# Side-chain substitutions in a minibinder against alkylmercury lyase

Target, alkylmercury lyase from Mycobacteriaceae: MTSPARYAHHWHMRVEIVYVEGCPNWREAGAHLGAAAAGLVDVEITYRRVATDDEAAALSFAGSPTILVDGIDAFDDAVPAMELACRLYQTDAGLMGLPTVTQLAEALRRRLPID

Starting binder: RRELDPAFFERLRDLRMSAILPDGRTGTLRPVRRLADGSVQIRLTDPDGREQDATLPFADDAEVRARFRAQ

Here is the predicted structure of the unmutated complex.
């Protein structure tokens, strides 16, 4: 699609899955995120492994997996974690080790540009 | 090379893992059983001593053994 000379609407959303190898949920969280982003344009998904407490403390890490949208946790109730730990998400199916596709889709929609 | 035996899951039940709860507090996880779909049922104990069930997917038995062999 060719756009007019006004490119003010071009943007990228960078989504980062921050994880600890000892918590295996990050692979399925990636699949959920891919499904959640399927209707969105220009979403980039990357992974970041955390191996030390210092690395976790230096990031917006809230337990594995943490989902960062443009550097900010996808979930408003996130609390910074200072240790390598698994993260539990409250879902309609109970406590789970990863967020649902629906939860991620809503979180991404909240971060879309207003204009 | 050790094979999975009837007591293997009982040893998994002795392992503990820290988890970050939705409210940001730290709870303790322990495995309870493997479910028919290959997932592992986990029991969470929160800081108040309250227990509830959670589910963690695991890719295969080798990954489970790697995570819990540190005992």
């Amino acid at each position: 699609m060719t756009s007019p000379a006004r490119y003010a609407h071009h943007w990228h959303m960078r989504v980062e899955i921050v994880y600890v190898e000892g918590c295996p949920n990050w692979r399925e969280a990636g699949a959920h995120l891919g499904a959640a982003a399927a209707g969105l344009v220009d979403v980039e998904i990357t992974y970041r492994r955390v191996a030390t407490d210092d690395e976790a403390a230096a990031l917006s890490f809230a337990g594995s997996p943490t989902i960062l949208v443009d550097g900010i946790d996808a979930f408003d109730d996130a609390v910074p974690a200072m240790e390598l730990a698994c993260r539990l998400y409250q879902t309609d199916a109970g406590l789970m080790g990863l967020p649902t596709v629906t939860q991620l889709a809503e979180a991404l929609r909240r971060r879309l540009p207003i204009d | 090379r050790r094979e999975l035996d009837p007591a293997f899951f009982e040893r998994l039940r002795d392992l503990r893992m820290s988890a970050i709860l939705p409210d940001g507090r730290t709870g303790t996880l322990r495995p309870v059983r493997r479910l028919a779909d290959g997932s592992v049922q986990i029991r969470l104990t929160d800081p108040d001593g309250r227990e509830q069930d959670a589910t963690l997917p695991f890719a295969d038995d080798a990954e489970v053994r790697a995570r819990f062999r540190a005992q």

All structures and all effects on binding described here were computed, not measured.

## Trial 1

Variant Ile20Lys + Asp53Tyr showed a large loss in predicted affinity. Binder Ile20, in strand 1, had packed against target Ala81 and Ala85 and formed backbone hydrogen bonds with Cys86 and Leu88, while binder Asp53 only grazed target Leu95. The variant could not be placed reliably. A charge beside those small nonpolar residues may have been costly, although the two substitutions were not separated.

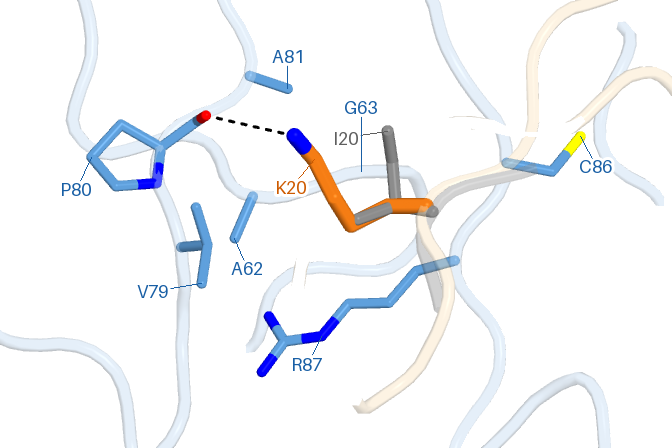
Ile20Lys, with the old side chain gray, the new one orange, and target residues including Ala81 and Cys86 blue. The close-ups each come from a single predicted structure, whose polar contacts are dashed; the text follows the consensus of the predictions, so the two can differ.

## Trial 2

Gln52Trp + Glu63Asp led to a predicted affinity loss. Binder Gln52, in strand 4, had rested on target Leu95, and binder Glu63, in helix 2, had formed a salt bridge with target Arg27. The bulky indole may have fitted poorly beside Leu95, but no dependable complex emerged to show it.

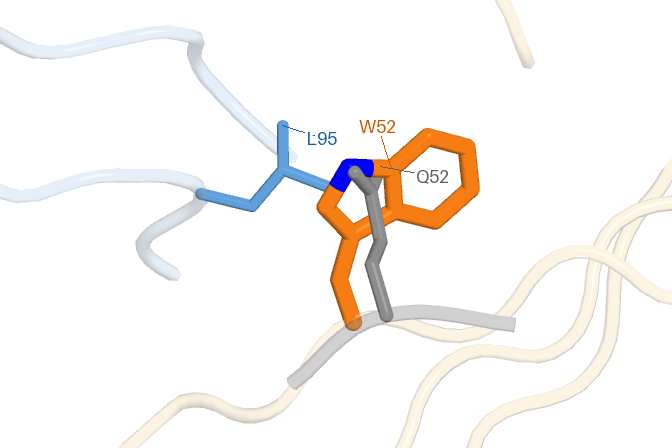
Gln52Trp near target Leu95, with the variant overlaid on the earlier design's pose.

## Trial 3

The Pro22Val variant's modelled binding fell far below that of the current lead. From its loop, binder Pro22 had contacted target Leu88, Tyr89, Gln90 and Leu95; with valine, the binding mode became uncertain. Valine is also nonpolar, so proline's ring shape or backbone restraint probably mattered.

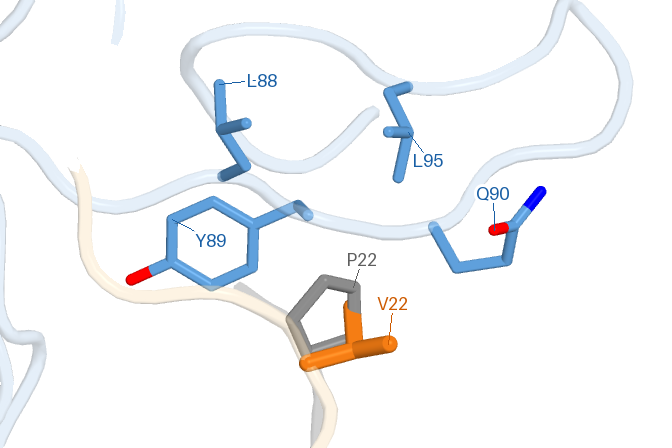
Pro22Val with target Leu88, Tyr89, Gln90 and Leu95.

## Trial 4

Ile20Pro in the binder weakened predicted binding and left its placement unclear. Proline lacks an amide hydrogen and suits strands poorly, so it plausibly disturbed the backbone pairing with target Cys86 and Leu88.

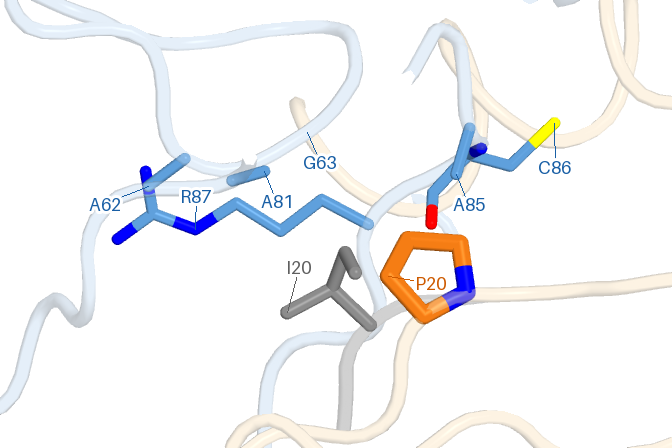
Ile20Pro overlaid on the earlier pose, near target Ala81, Ala85 and Cys86.

## Trial 5

Modelled against the target, Asp23Pro + Asp53Gly lost affinity. The binder's loop residue Asp23 and strand residue Asp53 had only brushed target Val79 and Leu95, respectively, so their contacts explained little. Altered backbone flexibility was a possible cause, but the variant gave no trustworthy structure of the complex.

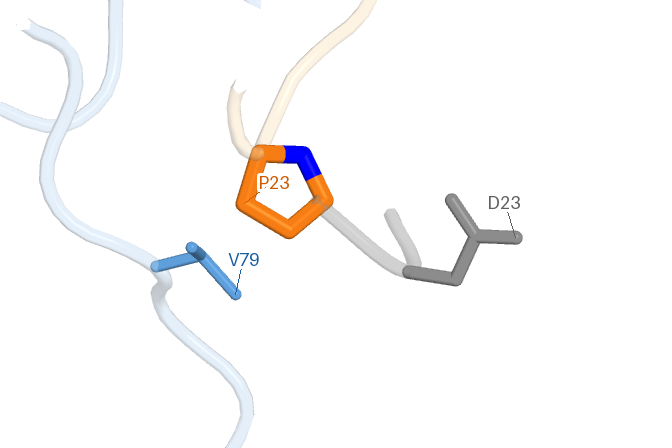
Asp23Pro superimposed on the earlier pose, beside target Val79.

## Trial 6

Gly24Lys + Pro57Phe left predicted affinity about level. Binder loop residue Pro57 had leaned on target Asn25; phenylalanine made a backbone hydrogen bond to it and reached target Glu28, Met96 and Leu98. Binder Thr55 also gained backbone pairing with target Leu95.

In strand 2, where glycine had hardly met target Val79, binder Lys24 lay against target Asp77 and Val79 but approached the like-charged Arg87. Binder Arg67 lost its hydrogen bond to target Gly22. Gains and costs may have cancelled, and the starting design remained the current lead.

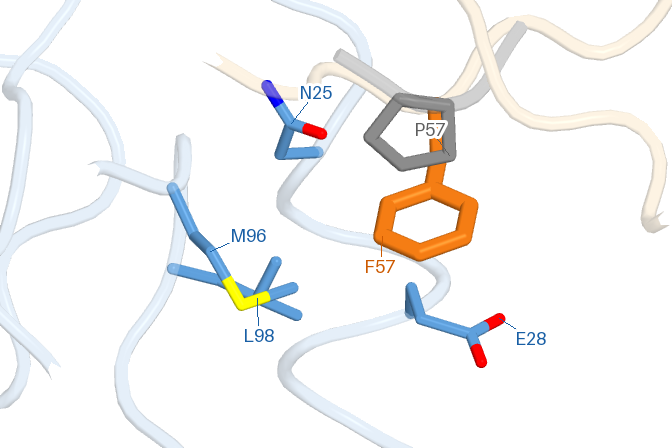
Pro57Phe with target Asn25, Glu28, Met96 and Leu98.

## Trial 7

The Pro22Ala + Ala54Gln variant greatly underperformed the current lead in predicted binding, with no settled orientation. It removed the binder's proline ring from the patch around target Leu88 and Leu95, and put a longer, polar side chain where binder Ala54, in strand 4, had touched Leu95. Either could have spoiled this nonpolar fit.

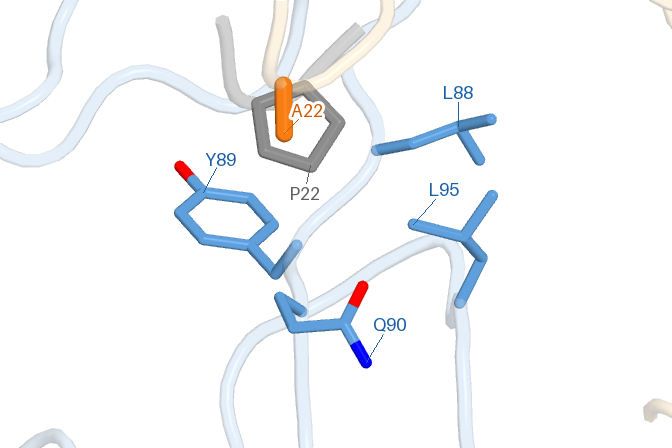
Pro22Ala with target Leu88, Tyr89, Gln90 and Leu95.

## Trial 8

Ile20Leu + Pro22Gln in the binder sharply weakened computed binding, and new contacts could not be assigned. Leucine preserved nonpolar character at the position facing target Ala81 and Ala85. Losing binder Pro22 was the likelier cause, given Pro22Val, though leucine's different branching may have contributed.

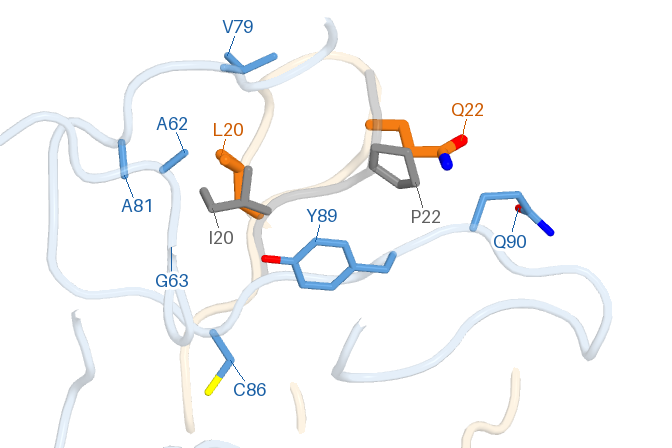
Ile20Leu + Pro22Gln with target residues including Ala81, Cys86, Tyr89 and Gln90.

## Trial 9

Variant Ile20Met + Thr26Glu showed lower predicted affinity and no reliable docking. Flexible methionine may have supported the pairing with target Cys86 and Leu88 less well than β-branched isoleucine. Binder Thr26, in strand 2, had skimmed target Glu83, so charge repulsion was also possible.

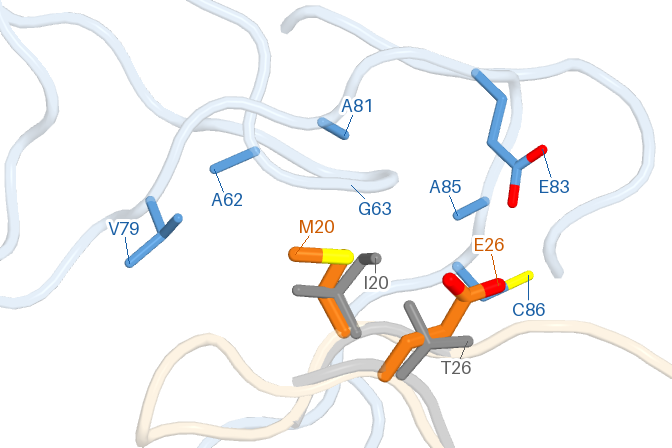
Ile20Met + Thr26Glu with target residues including Ala81, Glu83, Ala85 and Cys86.

## Trial 10

Met17Glu + Pro57Leu brought a predicted affinity gain and became the current lead. Binder Glu17, in strand 1, gave up methionine's contact with target Cys86. Binder Leu57 replaced proline's packing against target Asn25 with a backbone hydrogen bond and reached target Glu28 and Leu98. Nearby, binder Thr55 gained backbone pairing with target Leu95 and contact with Met96.

Removing proline may have freed the backbone to bond. Phe57 had made similar contacts without a net gain, however, so the side chain or the accompanying substitution presumably mattered too.

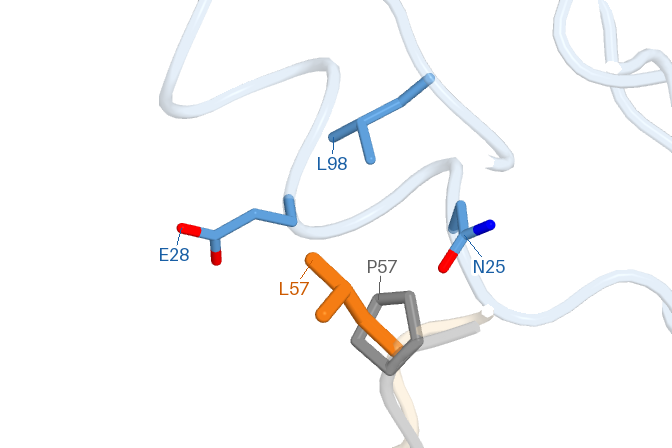
Pro57Leu with target Asn25, Glu28 and Leu98.

## Trial 11

The Ala19Arg + Glu63Ala variant's modelled binding trailed the current lead's by a wide margin, and its position was unresolved. Binder Ala19, in strand 1, had sat against target Leu88, probably a poor setting for a long, charged arginine. Binder Ala63 could not keep the salt bridge to target Arg27, but its effect was not isolated.

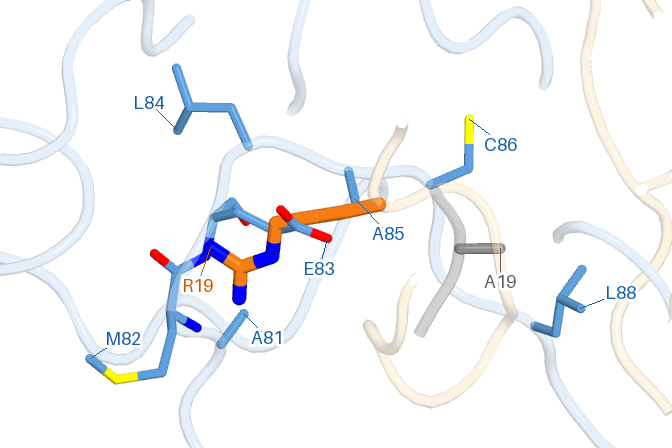
Ala19Arg overlaid on the earlier pose, near target Ala85, Cys86 and Leu88.

## Trial 12

Glu17Met + Leu56Phe in the binder strengthened predicted binding, and both were carried forward. Restored binder Met17 again touched target Cys86. In strand 4, binder Leu56 had scarcely reached target Pro24, Asn25, Leu88 and Gly97, whereas phenylalanine packed against all of them and Cys86. Binder Ser18 gained a backbone hydrogen bond with target Cys86, while binder Ala54 lost contact with target Leu88. The larger ring plausibly filled an underpacked space, though methionine may have shared the credit.

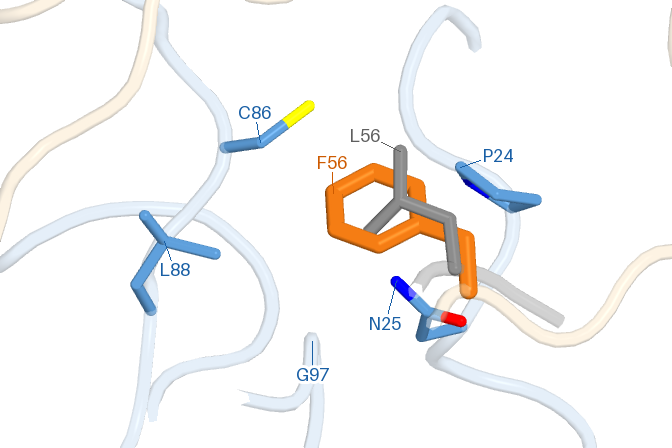
Leu56Phe with target Pro24, Asn25, Cys86, Leu88 and Gly97.

## Trial 13

Variant Thr55Val + Gln71Met showed essentially no change in predicted affinity and was not kept. Binder Val55 retained threonine's hydrogen bonds with target Leu95 and Gly97, which used the backbone and evidently suited either β-branched residue. The binder's terminal position 71 made no lasting contact before or after, and binder Met17 slipped off target Cys86.

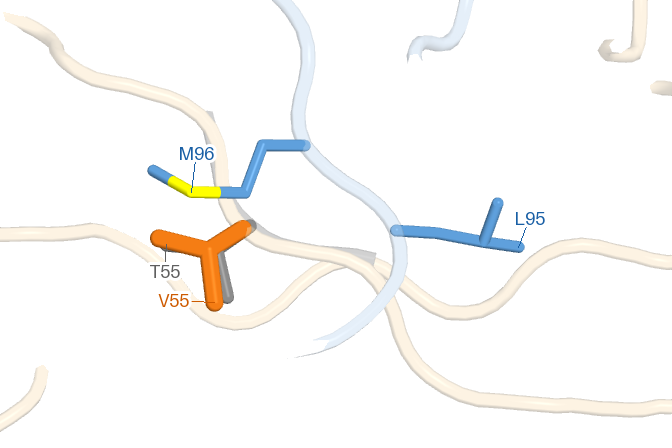
Thr55Val with target Leu95 and Met96.

## Trial 14

Ala19Leu + Ile20Trp produced a large predicted affinity loss. Binder Leu19 extended from target Leu88 to Cys86 and Arg87. Binder Trp20 reached target Val79 and Pro80 but lost Ala85 and the backbone bond with Leu88. Binder Pro22 and Phe56 also lost target Leu88, and Pro22 left target Leu95. The added bulk apparently bought new contacts at the expense of the central fit.

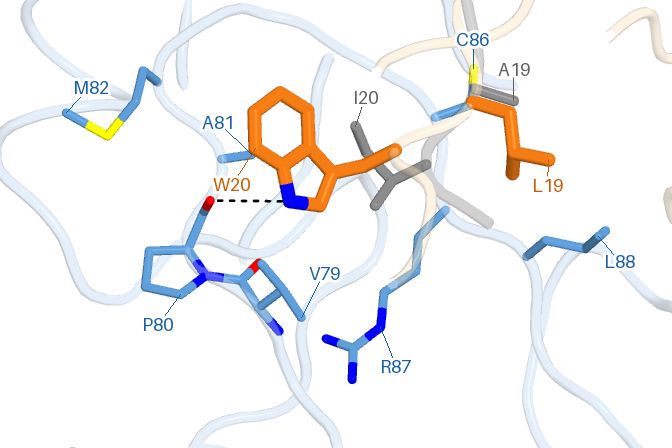
Ala19Leu + Ile20Trp with target residues including Val79, Pro80, Cys86 and Leu88.

## Trial 15

The Gly24Phe variant's computed binding fell far short of the current lead's, with no convincing bound arrangement. Binder Gly24 had made only glancing contact with target Val79. Since lysine had been tolerated alongside Pro57Phe, the trouble may have been the rigid, bulky ring more than the loss of glycine.

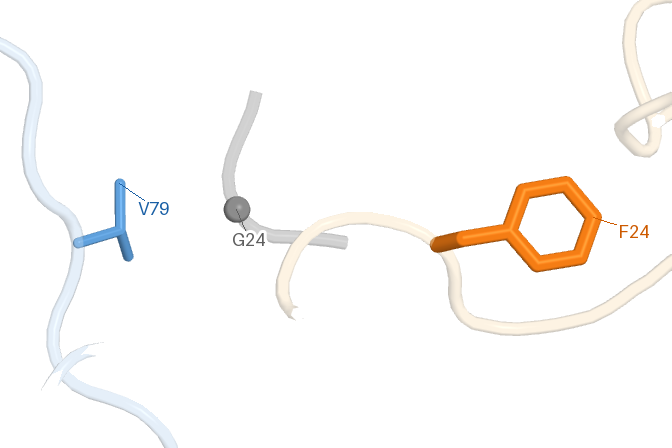
Gly24Phe superimposed on the earlier pose, beside target Val79.

## Trial 16

Glu63Asp in the binder strengthened predicted binding and was adopted. The shorter side chain lost the salt bridge to target Arg27 and found no stable replacement, and binder Met17 lost target Cys86. These contacts did not explain the gain. The result hinted that Gln52Trp had been the liability in trial 2, although the background differed.

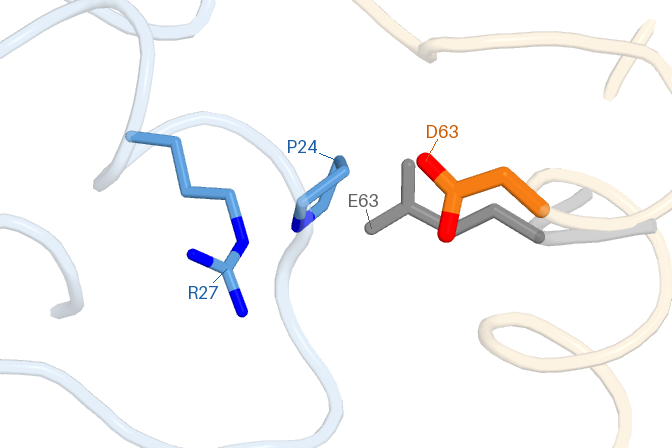
Glu63Asp with target Pro24 and Arg27.

## Trial 17

Modelled against the target, Phe9Tyr + Ile42Leu gained affinity and became the current lead. Neither binder position, in helix 1 and strand 3 respectively, held a target contact before or after. Elsewhere, binder Met17 regained target Cys86, and binder Arg67 gained a hydrogen bond to the backbone of target Gly22. A subtle adjustment of the binder's fold was possible, but neither substitution could be credited alone.

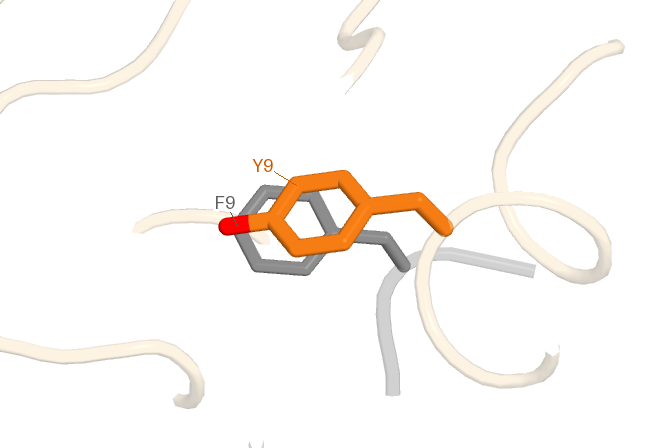
Phe9Tyr, with no target residue near enough to be drawn.

## What the target wants from a binder

The best design carried Phe9Tyr + Ile42Leu + Leu56Phe + Pro57Leu + Glu63Asp. Its interface was confidently modelled, and its predicted binding was far better than at the start.

Final binder: RRELDPAFYERLRDLRMSAILPDGRTGTLRPVRRLADGSVQLRLTDPDGREQDATFLFADDADVRARFRAQ

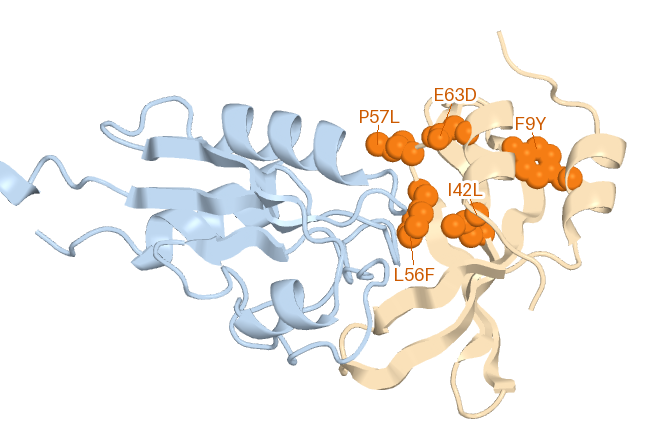
The final complex, with the target pale blue, the binder pale orange, and side chains that differ from the start as orange spheres.

The predictions favored backbone pairing along two binder strands: Ile20 with target Cys86 and Leu88, and threonine or valine at 55 with target Leu95 and Gly97. Around these, they favored close nonpolar packing from a small Ala19, β-branched Ile20, rigid Pro22 and aromatic Phe56, with Met17 beside target Cys86. Binder Leu57 and Arg67 added hydrogen bonds to the target's stretch from Glu21 to Asn25, and aspartate was preferred at binder position 63 despite the lost salt bridge.

The predictions disfavored replacing binder Ile20 or Pro22 and placing phenylalanine at 24. On the less certain evidence of paired substitutions, they also disfavored larger side chains at 19, 52 and 54. Added bulk appeared useful where it filled loose space while preserving the backbone pairing and the packing around target Leu88.